A histidine sits on a loop near the C-terminal end of the target, a bacterial luciferase-like domain-containing protein. Beside it lie helices, one of them lined with acidic side chains. The binder designed against this surface is a nanobody.

Target sequence: MWVPVTGSKETIEWAGRHDIPITPGLLPIRGVREDIIRYYARCLAAHGHRLTPDHLIIQASAYVADSKAQAVKEAGPYLLYFNRTLFSHGNITEADLQRDAGYLSAGSYDYMRPENLPFVSGARERYRDMTMADVEREAEHWPYGTADEVTERLIEAADHAGASTVLINLNRGAMPHEQFVEQLRRFGAKVLPALQAHTVTRVPLA

Starting nanobody sequence: QVQLVESGGGLVQAEGSLRLSCLVSGDTIEKHMVGWYRQAPGKQREFVARISSRGSIRYADSVRGRFTISKDNSKKTLYLQMGSLQPEDTAVYYCRLLKGGPYWGQGTQVTVSS

Folding the sequences together gives this model.
């Protein structure tokens, strides 16, 4: 069992108390993820637990094609659709950080470094107004490309986070069924065996 | 057919050194991720070191500072220089080439006596 963590300290504290693995953050924003993991490590230690790679699950969007340029061309419109229509409504606003908002309480993010708070609060407008040029820029860092490029980037991401588990999203939304099934086949045949052979032995922030 | 053949394993005393080699035949190693993994008896195969397709190097924490990975693209050979060996380093060592999926060598035994 593991718990999705958007960043509120109440969720992190609960997971740390119960020795429950987490997925740190909705987005792969490095500074935000680091702050979550650092706080989670303190919560685990306060209850006699130790942070290990088995405590961490990272999420990645991946797409396998004949080249990175082709992967971005094929998957990019679906990523743009997701960001502009689906994901832009899930982020916390600046006002939410200043008051209770739904399940949040005042101070739920007081453990974070101040420079990371804008990435928690300010994303809604950025994702709503995202263009294909923005997708192309972000995709430079995502595991999009040939099977080997995807595998290499996922291994690097797992090592950087210290996570023993990666949740792979091959369809951000609206992808035709046959295209998605082909992605499952390519990923399972050419990427997954190399990922399963890789072991993460330490959490760098522990 | 791509084939990987490890060599250079053996028995060594603690604090000793060994150099492993992996010869790749049937393809190049330039612009491909290559690496070393190891498997101790009764354990899962674990990462040791890698060189990315762009040339960046990464080590497992357990070997950082003691092991050095290198390659010679013209000789199609991957190397692992192992220093300050400890009994915990005893394992079968495998090289791997990533090209449309993983290719593995047969492995070479390294045994470190206390």

Residues are numbered sequentially along each chain, without a standard antibody scheme. All structures here are predicted, and each swap's effect comes from comparing computed interfaces, with nothing measured.

That histidine is the target's His198. In the starting design, which is the first running best, the nanobody's framework meets it with a hydrogen bond from Tyr37 and packing from Phe47. The binder's CDR1 and CDR2 loops face the target's acidic Glu152, Glu156 and Asp159, while CDR3 stretches from Asp148 to Ala194.

Does swapping the binder's Leu98 to Met raise, lower or preserve predicted binding? It lowers it sharply. Leu98, in CDR3, rests against the target's Asp148 and Thr151, whereas the mutant cannot be placed on the target with confidence. Both side chains are hydrophobic, so shape is the likely issue: a branched leucine may fill this spot in a way that a longer, more flexible methionine cannot.

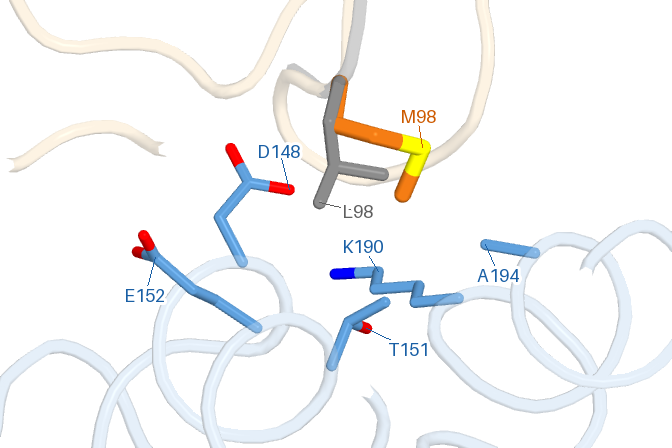
Leu98 to Met near the target's Asp148, Thr151, Glu152, Lys190 and Ala194, with the old side chain gray, the new one orange and target residues blue. Only one of the repeated predictions is pictured each time, with dashes for its possible hydrogen bonds; the description keeps to bonds found in a majority of the models.

With Arg54 changed to Asp, is the nanobody expected to gain or lose affinity? It loses predicted affinity. This CDR2 arginine forms salt bridges with the target's Glu152 and Glu156, although it also lies near the like charge of Arg153. With aspartate, no reliable pose emerges. A negative charge facing those glutamates would plausibly be repelled.

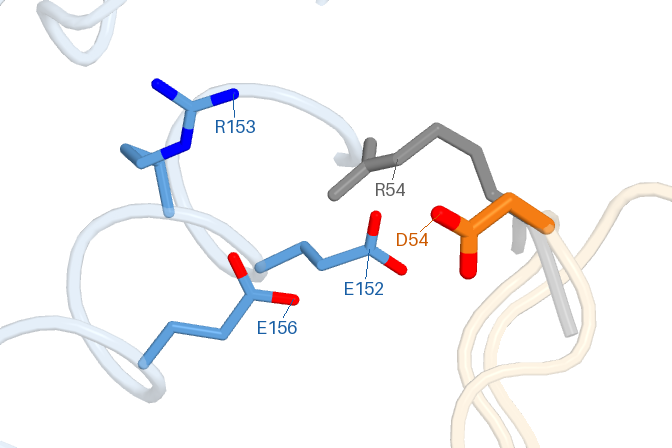
Arg54 to Asp, with the mutant laid onto the earlier design's pose beside the target's Glu152, Arg153 and Glu156.

Is Gly101 to Lys favourable or unfavourable for modelled binding? Unfavourable. The backbone of this CDR3 glycine hydrogen-bonds to the target's Asp148, and the lysine mutant has no dependable docking position. A positive charge might seem a natural partner for aspartate, but the target's Lys190 is also nearby, and the loop may have little room for a long side chain.

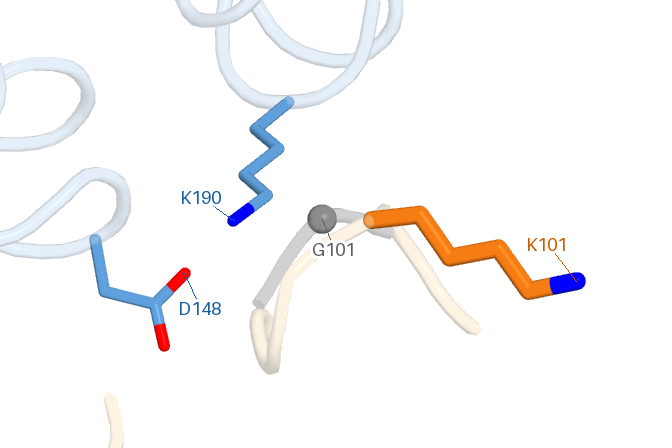
Gly101 to Lys, shown with the target's Asp148 and Lys190.

What does Arg54 to Gln do to computed binding? It raises it, and this mutant becomes the running best. Glutamine gives up the salt bridges and only grazes the target's Glu152, while the binder's Phe47 gains a backbone hydrogen bond to Thr199. Taken with the aspartate result, this suggests that a neutral side chain suits a patch of mixed charge. Arginine must sit near the target's Arg153 and aspartate near its glutamates, but glutamine faces neither repulsion.

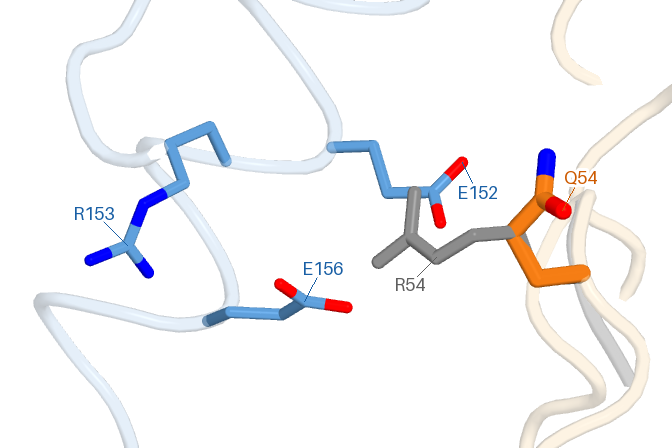
Arg54 to Gln beside the target's Glu152, Arg153 and Glu156.

Does the Ser52 to Tyr mutant gain or lose predicted affinity against this new running best? It loses a great deal. Ser52, in CDR2, makes only glancing contact with the target's Glu152 and Glu156, and with tyrosine the placement of the nanobody becomes uncertain. Light contact need not mean spare room, and the large ring probably crowds the helix or neighbouring binder residues.

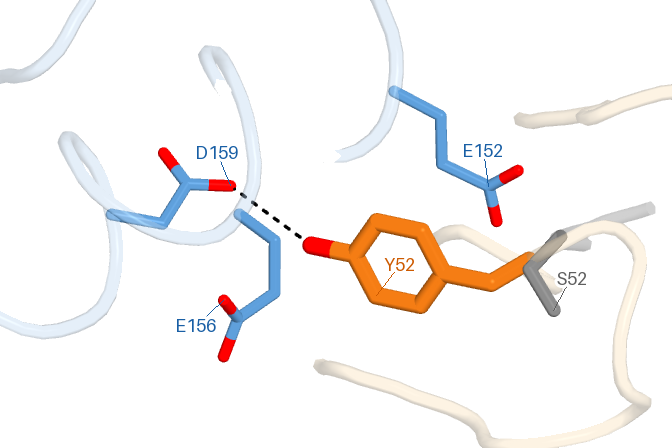
Ser52 to Tyr, shown with the target's Glu152, Glu156 and Asp159.

Would Met33 to Glu help or hurt binding in the prediction? It hurts badly. Met33, in CDR1, lies against the target's Glu152, and the mutant yields no trustworthy complex. A glutamate offers a short hydrocarbon stretch that methionine can pack against. Putting another glutamate there likely trades that packing for repulsion.

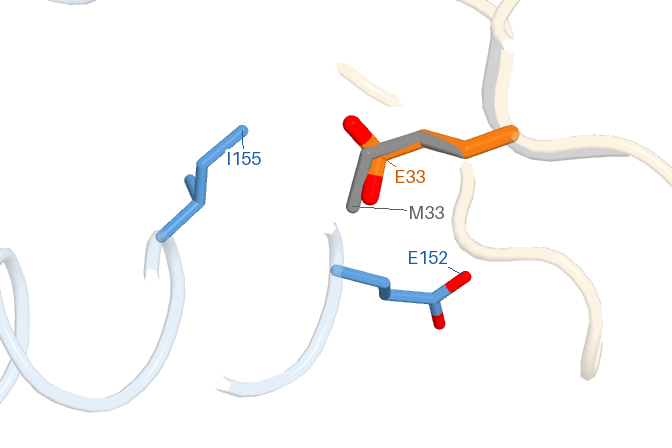
Met33 to Glu, with the mutant laid onto the earlier design's pose near the target's Glu152 and Ile155.

Is modelled binding raised, lowered or preserved by Ser53 to Arg? It is lowered. This CDR2 serine hydrogen-bonds to the target's Glu152 through both backbone and side chain. Arginine keeps the backbone bond but reaches over to Glu149, packing against it and forming a salt bridge. The side-chain bond to Glu152 disappears, as do the binder's Phe47 bond to Thr199 and its Arg58 salt bridge with Asp159. The new charge pair apparently cannot repay those losses.

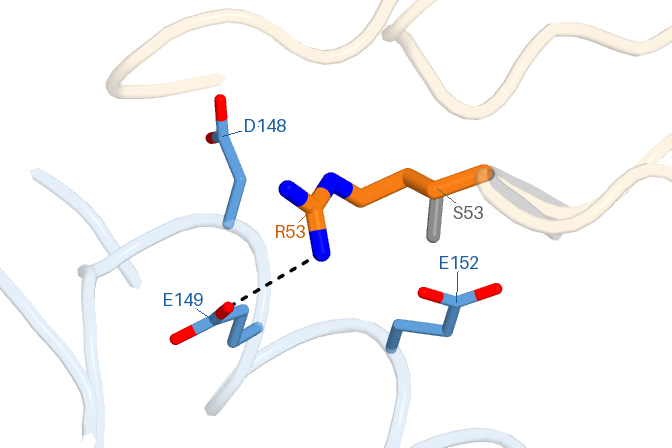
Ser53 to Arg among the target's Asp148, Glu149 and Glu152.

Is affinity expected to grow or shrink when Gly101 goes to Glu? It shrinks steeply in the prediction. In the running best, this glycine lies at the margin of contact with the target's Asp148 and Lys190, and the mutant finds no convincing pose. Since both charges fare poorly here, the loop may need glycine's small size or backbone freedom. Repulsion from Asp148 could add to the cost of glutamate.

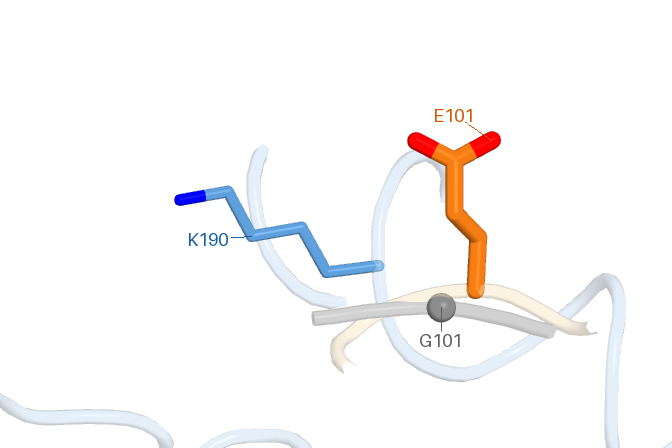
Gly101 to Glu near the target's Lys190.

Next door, is Gly100 to Leu favourable for computed binding? It is strongly unfavourable. Gly100 makes a backbone hydrogen bond to the target's Asp148, and with leucine the complex is no longer predicted with assurance. Such a bond needs the main chain to come close at a suitable angle, which a bulky side chain may prevent.

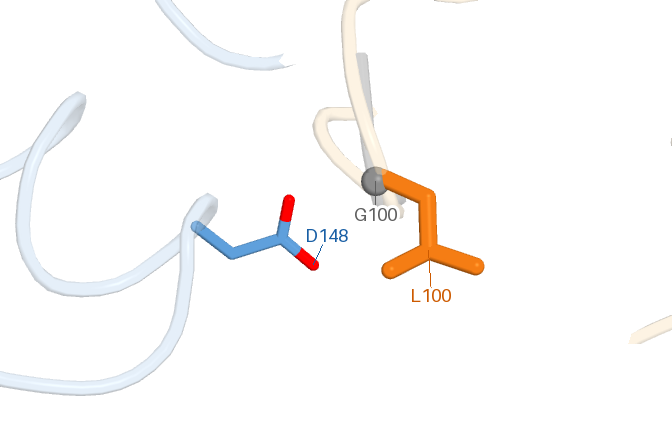
Gly100 to Leu beside the target's Asp148.

Which way does Arg96 to Ile move predicted binding, if at all? Upward, and the swap is carried into a new running best. Arg96, at the base of CDR3, only brushes the target's Ile155 and Ala194. Isoleucine makes no lasting target contact, and the binder's Arg58 loses its packing and salt bridge with Asp159, so the contacts do not explain the gain. One possibility is that it helps to remove a charge from nonpolar surroundings.

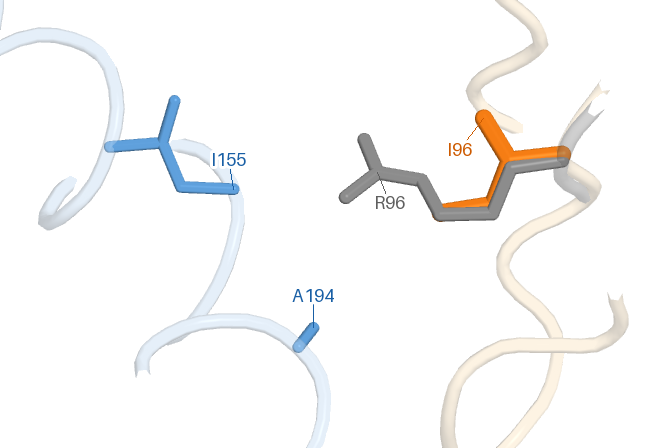
Arg96 to Ile, shown with the target's Ile155 and Ala194.

Does the nanobody gain or lose modelled affinity with Pro102 changed to Phe? It gains, and this mutant takes over as the running best. The CDR3 proline sits against the target's Pro193 and Ala194, while phenylalanine covers Ala194 and Ala197. The binder's Leu98 also picks up packing on Glu152, though Gly101 loses its backbone bond to Asp148. Small alanine side chains leave a shallow nonpolar surface, which plausibly suits a broad aromatic ring.

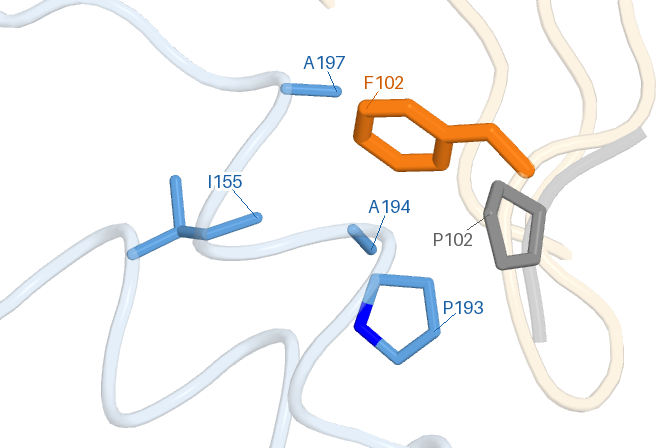
Pro102 to Phe with the target's Ile155, Pro193, Ala194 and Ala197.

Is Lys99 to Arg good or bad for predicted binding? Neither; it looks neutral, and the running best keeps its lysine. Both side chains merely skim the target's Asp148. The swap conserves the positive charge at a CDR3 position that seems to contribute little direct contact.

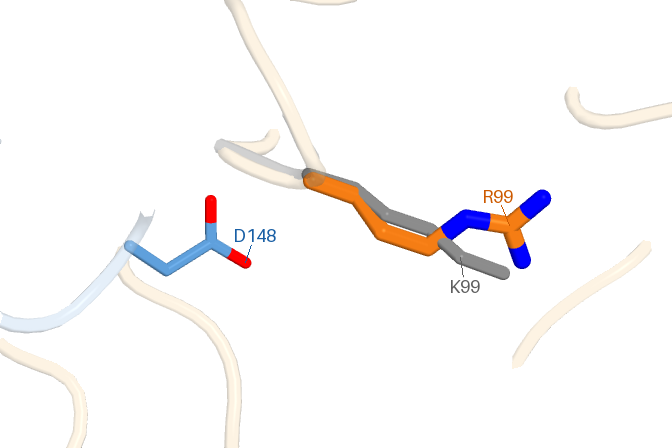
Lys99 to Arg near the target's Asp148.

Does Ser52 to Pro strengthen, weaken or preserve computed binding? It roughly preserves it, so serine stays. Proline, like serine, has only faint contact with the target's Glu152. Set beside the tyrosine result, this suggests that compactness matters more here than the serine hydroxyl.

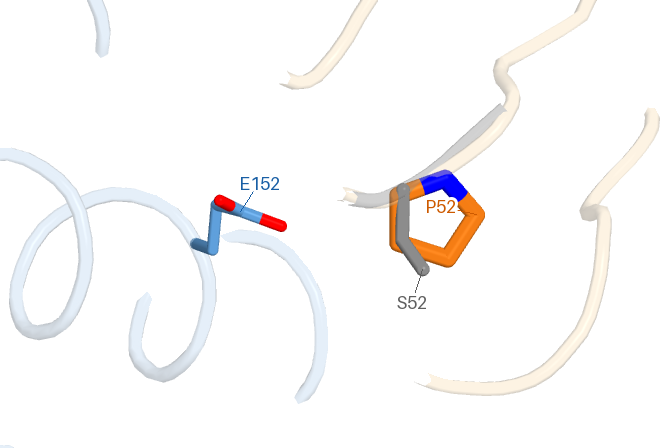
Ser52 to Pro beside the target's Glu152.

Does the Ser53 to His mutant gain or lose expected affinity? Neither; predicted affinity is about the same, and the running best is unchanged. Histidine keeps the backbone and side-chain hydrogen bonds to the target's Glu152 and also packs against it, while the binder's Arg58 adds packing on Glu156. The extra contact brings no clear benefit. Serine and histidine both make the side-chain bond that arginine gives up, so that bond may be what counts.

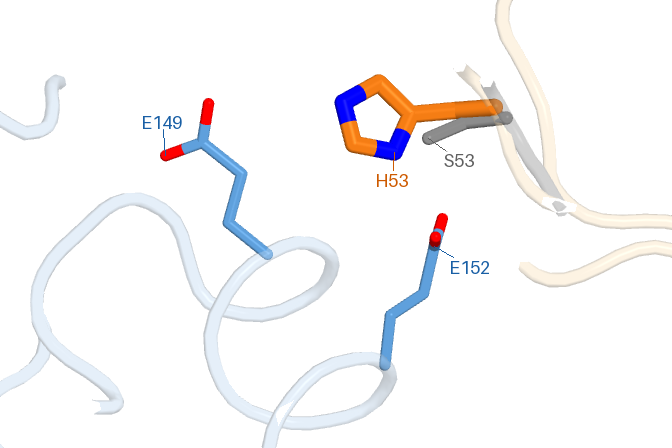
Ser53 to His, shown with the target's Glu149 and Glu152.

Does the prediction favour or disfavour Gly100 to Pro? It disfavours it heavily. Glycine's backbone bonds to the target's Asp148, whereas the proline mutant settles into no credible pose. Proline has no backbone NH to donate and stiffens the loop. As leucine also fares badly, this position probably depends on the close approach and flexibility that glycine allows.

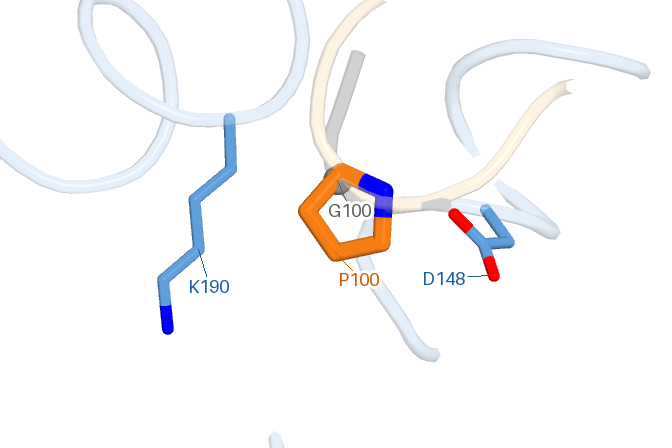
Gly100 to Pro near the target's Asp148 and Lys190.

The best design overall carries Arg54 to Gln, Arg96 to Ile and Pro102 to Phe. Its predicted binding is far better than that of the start, and its interface is modelled with confidence.

Final nanobody sequence: QVQLVESGGGLVQAEGSLRLSCLVSGDTIEKHMVGWYRQAPGKQREFVARISSQGSIRYADSVRGRFTISKDNSKKTLYLQMGSLQPEDTAVYYCILLKGGFYWGQGTQVTVSS

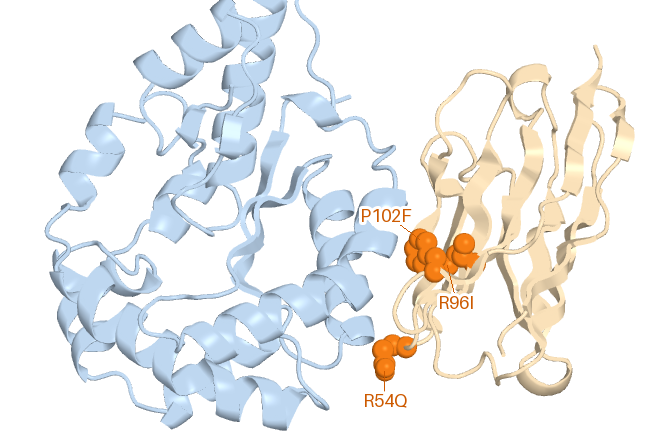
The whole final complex, with the target pale blue, the binder pale orange and the side chains that differ from the start as orange spheres.

The predictions favour a binder that grips both the acidic helix and the region around the target's His198. On the helix, Glu152 takes packing from the binder's Met33 and Leu98, and hydrogen bonds from a polar residue at 53, either serine or histidine. The target's Asp148 is best met by branched Leu98 and the backbone of Gly100. The binder's Arg50 pairs with Glu156 and Asp159, and Arg58 with Glu156. At the other end, aromatic side chains carry the interface: Tyr37 and Phe47 on His198, Phe102 on Ala194 and Ala197, and Trp104 on Ala197. Of these arginines and aromatics, only position 102 is tested by a swap.

Around those contacts, the predictions prefer neutral glutamine at binder position 54, nonpolar isoleucine at 96, a compact residue at 52 and glycine at both 100 and 101. They argue against acidic side chains at 33 or 54, methionine at 98, and bulk at 52 or in the glycine pair. They also caution against adding positive charge simply because the site is acidic, since a salt bridge can cost more than it brings.